# Designing a minibinder for ADP-ribosylation factor

The target was a eukaryotic ADP-ribosylation factor.

Target sequence: MGLNFTKLFSRLFAKKEMRILMVGLDAAGKTTILYKLKLGEIVTTIPTIGFNVETVEYKNISFTVWDVGGQDKIRPLWRHYFQNTQGLIFVVDSNDRDRVVEARDELHRMLNEDELRDAVLLVFANKQDLPNAMNAAEITDKLGLHSLRQRHWYIQSTCATSGEGLYEGLDWLSNNIATKVNNLNIPF

Starting binder sequence: MKPFEEMTEEEQIKELERLFKRLLELQDENGVPPMMVRDDRPVDREDLKKLYKLIMKQLKKFQ

Here is the predicted structure of the unmutated complex.
Amino acid sequence: MGLNFTKLFSRLFAKKEMRILMVGLDAAGKTTILYKLKLGEIVTTIPTIGFNVETVEYKNISFTVWDVGGQDKIRPLWRHYFQNTQGLIFVVDSNDRDRVVEARDELHRMLNEDELRDAVLLVFANKQDLPNAMNAAEITDKLGLHSLRQRHWYIQSTCATSGEGLYEGLDWLSNNIATKVNNLNIPF
Amino acid sequence: MKPFEEMTEEEQIKELERLFKRLLELQDENGVPPMMVRDDRPVDREDLKKLYKLIMKQLKKFQ
Repeated sequence: MGLNFTKLFSRLFAKKEMRILMVGLDAAGKTTILYKLKLGEIVTTIPTIGFNVETVEYKNISFTVWDVGGQDKIRPLWRHYFQNTQGLIFVVDSNDRDRVVEARDELHRMLNEDELRDAVLLVFANKQDLPNAMNAAEITDKLGLHSLRQRHWYIQSTCATSGEGLYEGLDWLSNNIATKVNNLNIPF
Repeated sequence: MKPFEEMTEEEQIKELERLFKRLLELQDENGVPPMMVRDDRPVDREDLKKLYKLIMKQLKKFQ
């Protein structure tokens, strides 16, 4: 699988102060996605300890990834990050029907942050390789995505371990963040 | 000027906020585009110490 993220990362990080936040319940596959993006190939998952900071280097593109805890007592730190967040990636385990309502609640809690109101939303419906996984249409319904009135969003089926869907989702994100930034740069 | 480990949890969180805000400012000024992954794990005092060490390590990159 020859995934080429160089063009995507160049577009995603072309402008100063462009931030992307990835969220989702534990075990949804966020760490696997992060690791896949870092190396551009299939590798074993690296364990996280909650507060990891990694510098990702891929073909002369460098960005810093924060793997942070989501507890409200450290929200004052995340508020500062949220203020310039242009893209929100929500990762959901498509095979975990027992926790999909919890995932919906987490998503909507994030969408209610004032600092994130202008961010576009990319949903990764992850673990689609599993035989009983909910498809993207069912995840759309379970997460209540059609009820979002003022939010630009997209849902992408993914298998983080193989990398399937990651390029397509990030391509959508890069095009939609870039379109929004261009509109903001038009003189009034 | 207490060592970080001797701070109360509330003091630790305030110090972490101060340091993290400074780090974000330096990253913005130097064109380092951050991506943040948020985990919904519980956070304890040991996690705050780990976060402090990570932030300090990152700040040293700008010295």

Every structure and outcome described here was computed by a model, and none was measured in an experiment.

Trial 1. When Asp28 to Glu was put into the binder, predicted affinity fell. In the first helix, Asp28 had formed a salt bridge with the target's Arg19 while lying near the like-charged Glu17. The variant could not be placed reliably on the target. Since glutamate keeps the charge, its extra length may have been the difficulty.

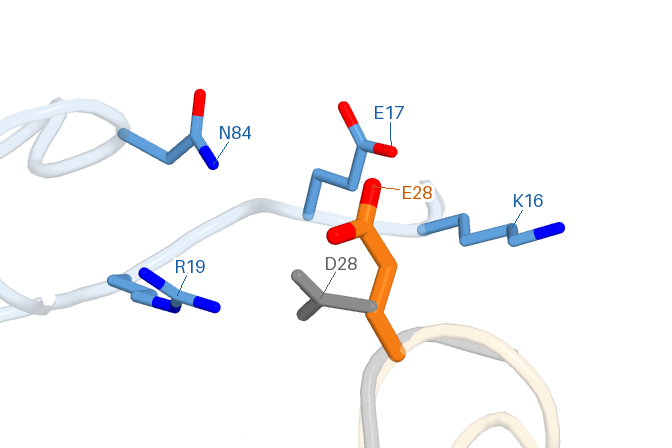
Asp28 to Glu, overlaid on the earlier pose near target Glu17 and Arg19, with the old side chain gray, the new one orange and target residues blue. Each close-up shows one of several predicted models, with close polar atoms joined by dashes; the text goes by what most predictions agree on, which may be fewer bonds.

Trial 2. The Glu29 to Ser variant, set against the running best, was a weaker binder in the prediction. Glu29, also in the first helix, had only grazed the target's Lys16, yet the variant had no dependable pose. So slight a contact does not explain the result.

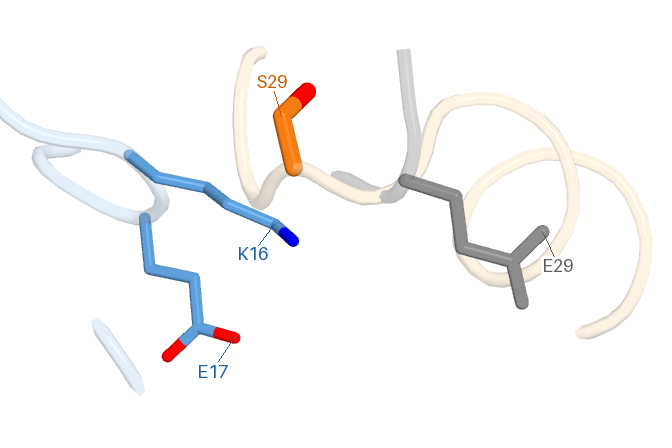
Glu29 to Ser, overlaid on the earlier pose near target Lys16 and Glu17.

Trial 3. Introduced together, Met35 to Lys and Leu54 to Glu compromised the computed affinity. Met35, in the binder's strand, had rested against the target's Ile20, and Leu54, in the second helix, against its Phe51. No trustworthy pose emerged. Both edits put charge where a hydrophobic contact had been, so either could have been responsible.

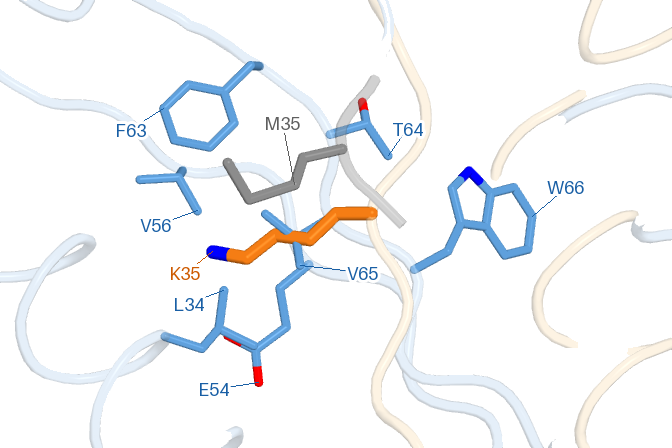
Met35 to Lys, overlaid on the earlier pose near target Leu34, Thr64 and Trp66.

Trial 4. The binder was altered by Asp39 to Tyr, and its modelled grip loosened. At the end of the strand, Asp39 had made backbone hydrogen bonds with the target's Val68 and Gly70. The variant's placement was uncertain, perhaps because an aromatic ring was too bulky where the backbones ran so close.

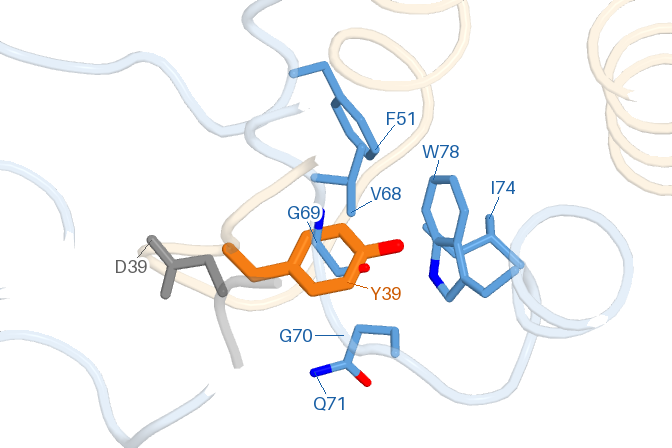
Asp39 to Tyr, overlaid on the earlier pose near target Val68, Gly69 and Gly70.

Trial 5. With Pro34 to Val and Met36 to Arg in the binder, predicted affinity fell. Pro34 had lain against the target's Arg19 and Tyr81, and Met36 among its Leu21, Trp66, Val68, Trp78, Tyr81 and Phe82. The model found no convincing pose. Burying arginine in that hydrophobic cluster would probably be costly, but the two strand edits were not separated.

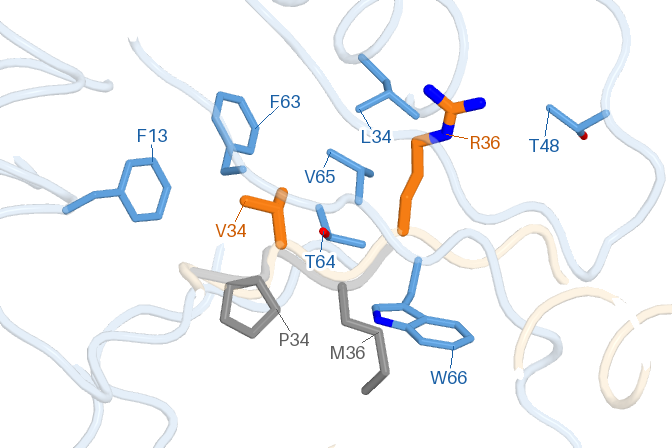
Pro34 to Val and Met36 to Arg, overlaid on the earlier pose near target Phe63, Thr64 and Trp66.

Trial 6. The Met36 to Pro variant was predicted to bind more weakly than the running best. Besides filling that cluster, Met36 had paired its backbone with the target's Ile20 and Met22. Proline has neither methionine's reach nor an amide hydrogen to donate, which may explain why no reliable pose was found.

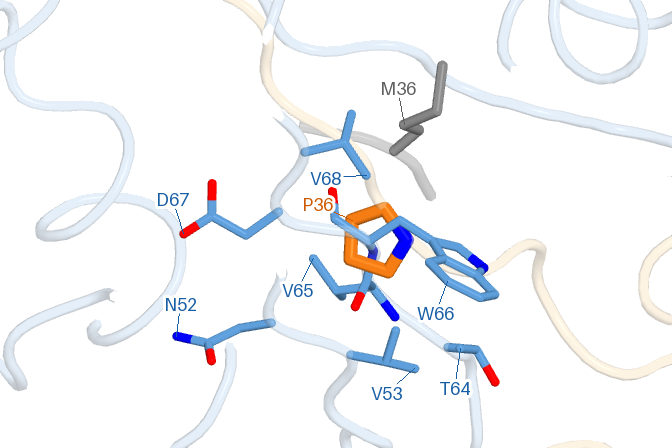
Met36 to Pro, overlaid on the earlier pose near target Val65, Trp66 and Val68.

Trial 7. Introduced into the binder, Pro34 to Ala greatly improved the computed affinity. Ala34 kept proline's contacts with the target's Tyr81, traded packing against Arg19 for Thr64, and added backbone hydrogen bonds with Met18 and Ile20. Removing the ring frees the backbone amide, which probably let the strand pair more fully with the target. This variant became the running best.

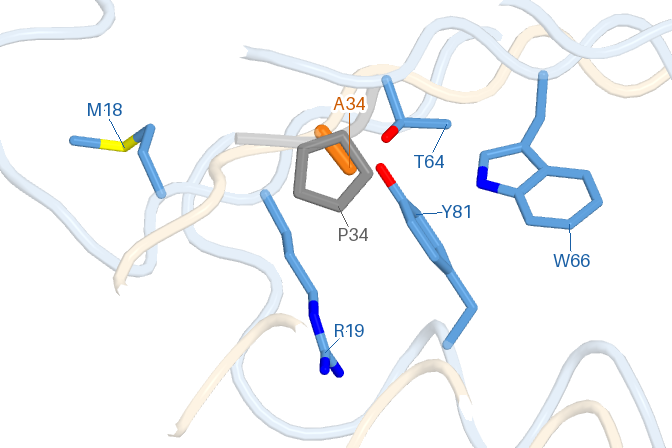
Pro34 to Ala, with target Met18, Arg19, Thr64 and Tyr81.

Trial 8. The binder was altered by Ala34 to Leu, which loosened its predicted grip. Leu34 added packing against the target's Arg19 and kept the backbone bond to Ile20, but lost the one to Met18. The binder's Gln27 also lost a hydrogen bond to the target's Thr64. Strand pairing seemed to matter more here than extra packing, and alanine stayed.

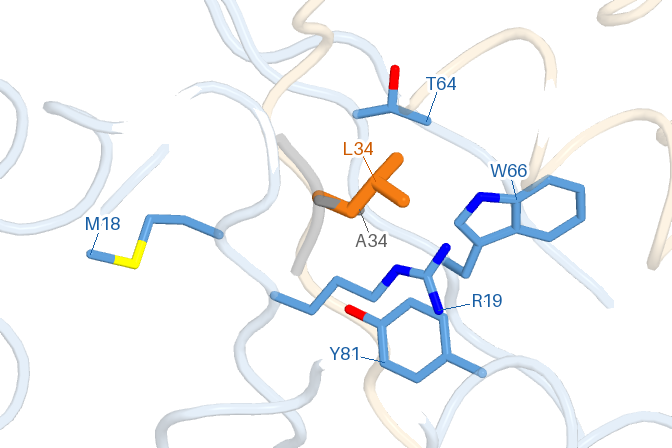
Ala34 to Leu, with target Met18, Arg19, Thr64 and Tyr81.

Trial 9. When Ala34 to Lys and Met35 to Trp were put into the binder, predicted affinity rose. Lys34 preserved the backbone bonds to the target's Met18 and Ile20, although it brought a positive charge near Arg19. Where Met35 had packed only against Ile20, Trp35 also reached the target's Phe13, Leu37, Ile89 and Leu170. Fuller hydrophobic burial was a plausible cause, but neither edit was tested alone. Both were carried forward.

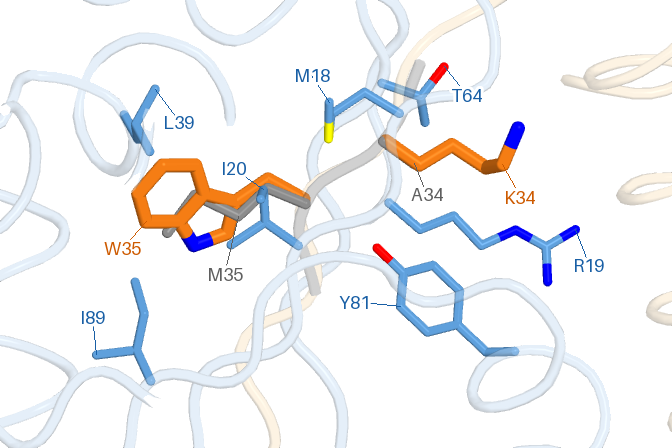
Ala34 to Lys and Met35 to Trp, with target Arg19, Ile20, Tyr81 and Ile89.

Trial 10. The Asp39 to His variant, set against the running best, was a far weaker binder in the model. Asp39 had still been bonded to the backbone of the target's Val68 and Gly70, whereas the variant had no credible pose. As with tyrosine, a ring may have crowded the end of the strand.

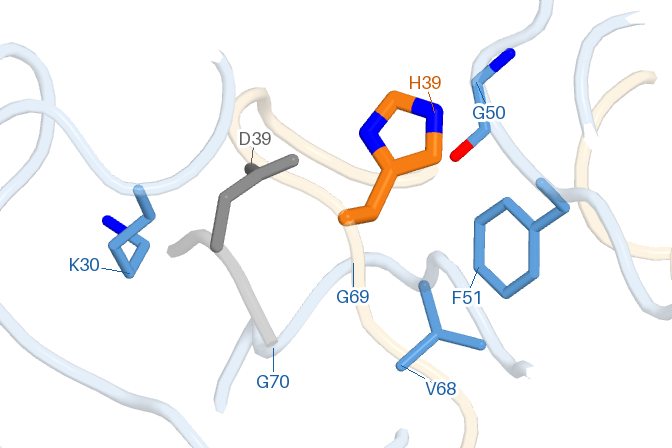
Asp39 to His, overlaid on the earlier pose near target Lys30, Val68 and Gly70.

Trial 11. Introduced into the binder, Asp28 to Ala severely compromised the predicted affinity. Alanine could not replace the salt bridge with the target's Arg19, and the complex was no longer modelled with confidence. Together with the glutamate result, this suggested that both the charge and the length of aspartate mattered.

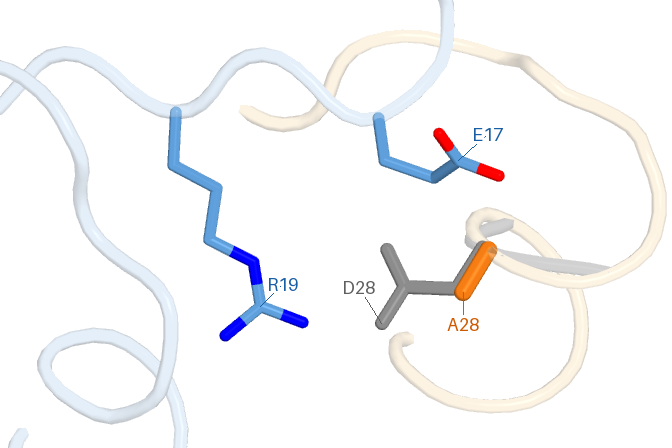
Asp28 to Ala, overlaid on the earlier pose near target Glu17 and Arg19.

Trial 12. The binder was altered by Lys50 to Arg, and its computed grip stayed much as it was. Both versions of this second-helix residue hydrogen-bonded to the backbone of the target's Phe51, while the packing shifted from Ile49 to Phe51. Either long, basic side chain apparently served. The running best kept lysine.

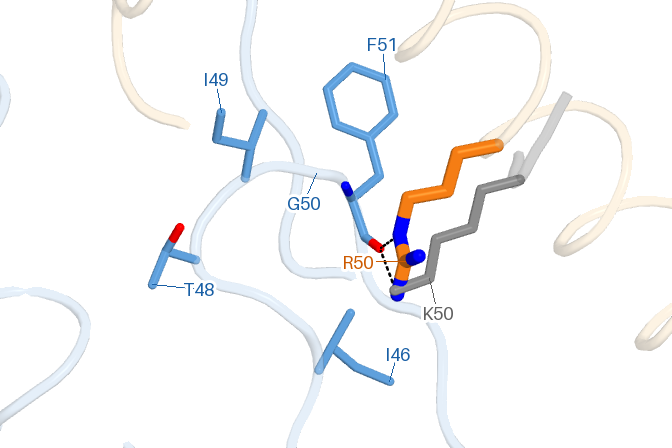
Lys50 to Arg, with target Ile49, Gly50 and Phe51.

Trial 13. When Asp47 to Gln was put into the binder, predicted affinity fell sharply. Asp47, in the second helix, had leaned on the target's Phe51, but Gln47 made no lasting contact. The binder's Trp35 and Arg41 also lost hydrogen bonds to the target's Tyr81 and Gly50, respectively. The fit may have shifted more widely, since the local contact alone hardly explains so large a drop.

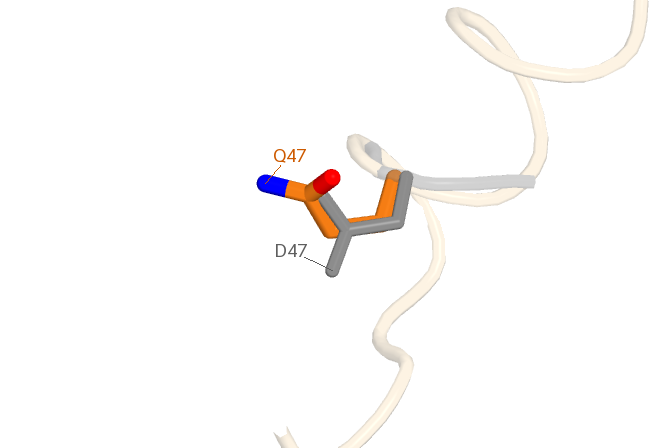
Asp47 to Gln, with the old binder overlaid on the new pose and no target residue near enough to draw.

Trial 14. The variant with Lys34 to Pro and Asp40 to His was predicted to bind far more weakly than the running best. Lys34 had paired with the target's Met18 and Ile20, while Asp40, in the loop after the strand, had lain near the like-charged target residue Asp26. The pose could not be determined. Proline probably disrupted strand pairing, in keeping with trial 7, though histidine may have contributed.

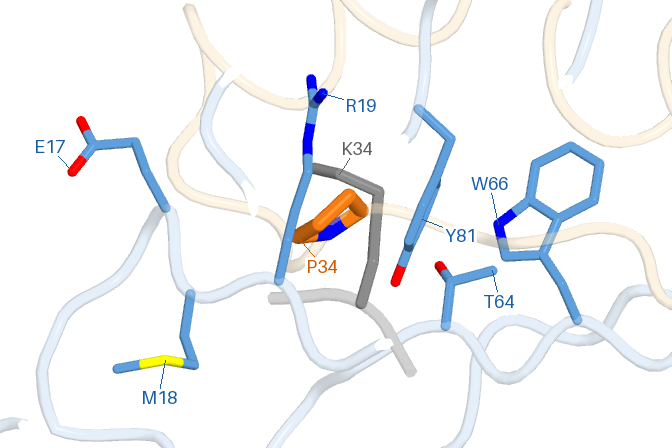
Lys34 to Pro, overlaid on the earlier pose near target Met18, Arg19 and Tyr81.

Trial 15. Introduced into the binder, Met36 to Leu left the computed affinity greatly compromised. Leu36 kept the backbone pairing and most of the packing, but lost contact with the target's Val68 and the hydrogen bond to Tyr81. The neighbouring Trp35 lost touch with the target's Leu170. Hydrophobicity alone was not enough, and the site appeared to prefer methionine's flexible, unbranched shape.

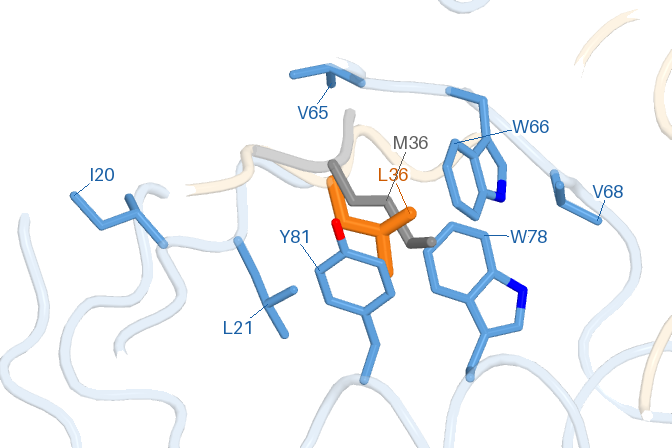
Met36 to Leu, with target Leu21, Trp66, Val68, Trp78 and Tyr81.

Trial 16. The binder was altered by Arg38 to Leu, and its predicted grip tightened. In the strand, Arg38 had formed a salt bridge with the target's Glu106 but had also lain near its Arg109. Leu38 gave up both interactions, kept the backbone bond to Met22, and packed against Val68, Gly69, Trp78 and Phe82. Nonpolar packing and relief from repulsion probably outweighed the lost salt bridge. This variant became the running best.

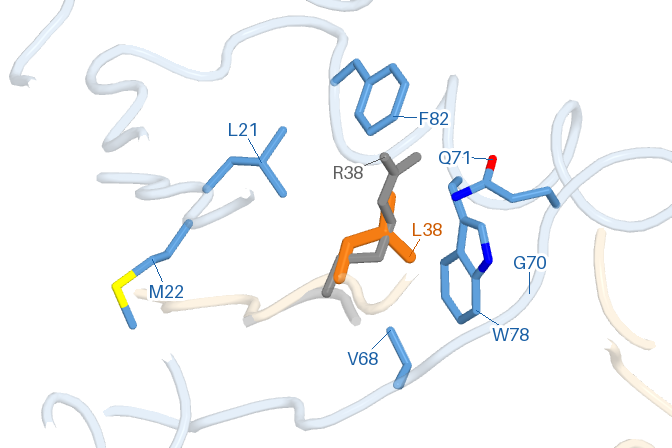
Arg38 to Leu, with target Met22, Val68, Trp78 and Phe82.

Trial 17. When Ile13 to Met was put into the binder, predicted affinity held. This first-helix position moved its contact from the target's Lys73 to Ile74, and the binder's Glu9 and Val43 each lost a contact with Lys73. The gains and losses seemed to balance, and isoleucine was retained.

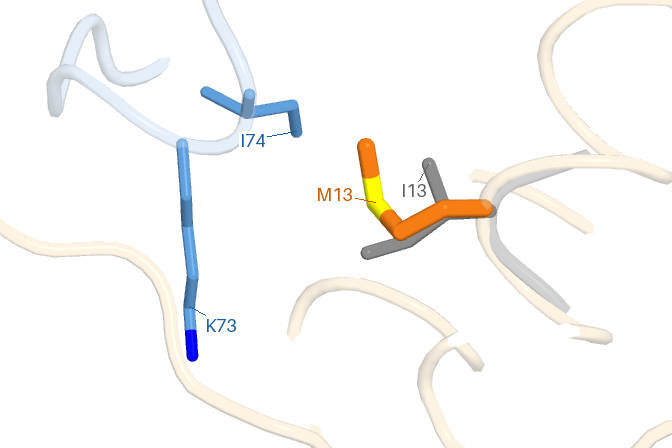
Ile13 to Met, with target Lys73 and Ile74.

Trial 18. The Asp39 to Asn variant, set against the running best, was a roughly equivalent binder in the prediction. Asn39 gave up a salt bridge with the target's Lys30, gained a hydrogen bond to Asp67, and preserved the backbone bonds to Val68 and Gly70. Given the tyrosine and histidine results, compact size seemed more important here than charge. The edit was not carried forward.

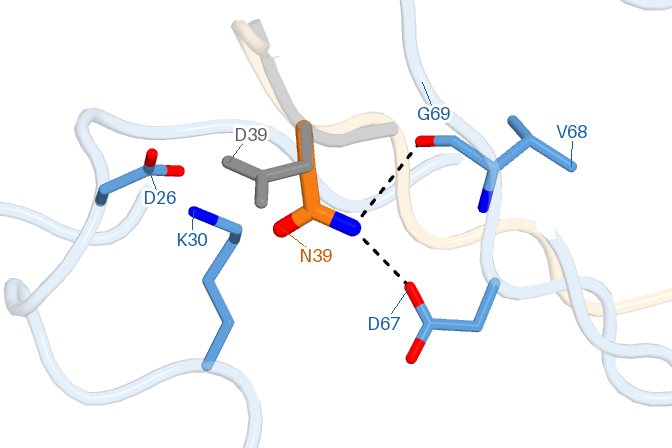
Asp39 to Asn, with target Lys30, Asp67 and Val68.

The best design overall came from trial 16. It differed from the start by Pro34 to Lys, Met35 to Trp and Arg38 to Leu, and was predicted to bind far more strongly, with a confidently modelled interface.

Final binder sequence: MKPFEEMTEEEQIKELERLFKRLLELQDENGVPKWMVLDDRPVDREDLKKLYKLIMKQLKKFQ

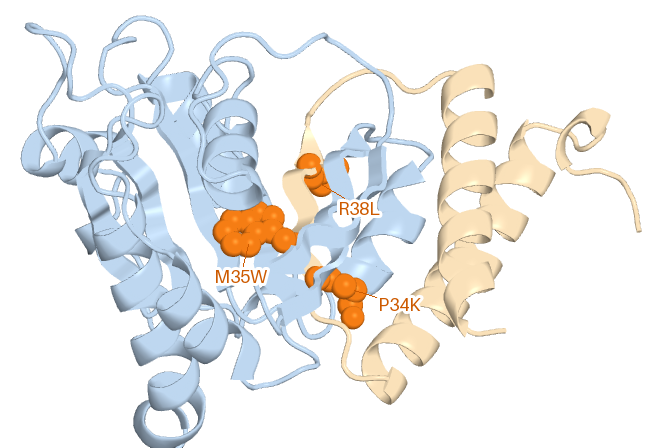
The whole final complex, with the target pale blue, the binder pale orange and the side chains that differ from the start as orange spheres.

The predictions favored an interface built around binder positions 34 to 39, a strand hydrogen-bonded to the target's backbone on both sides, along Met18 to Met22 and Thr64 to Gly70. Position 34 did best with residues that kept the bonds to both Met18 and Ile20, as alanine and lysine did. The strand's side chains met hydrophobic parts of the target: tryptophan at 35 (tested only alongside Lys34) near Ile20 and Ile89, methionine at 36 among Trp66, Trp78 and Tyr81, and leucine at 38 against Trp78 and Phe82. Position 39 suited a compact polar residue, aspartate or asparagine.

In the binder's helices, the predictions favored keeping Asp28 opposite the target's Arg19 and Asp47 beside its Phe51, along with Glu29, whose role was unclear. Positions 13 and 50 tolerated conservative swaps. The choices to avoid were proline at 34 or 36, leucine at either, rings at 39 and, on the weaker evidence of paired edits, charge at 35, 36 or 54.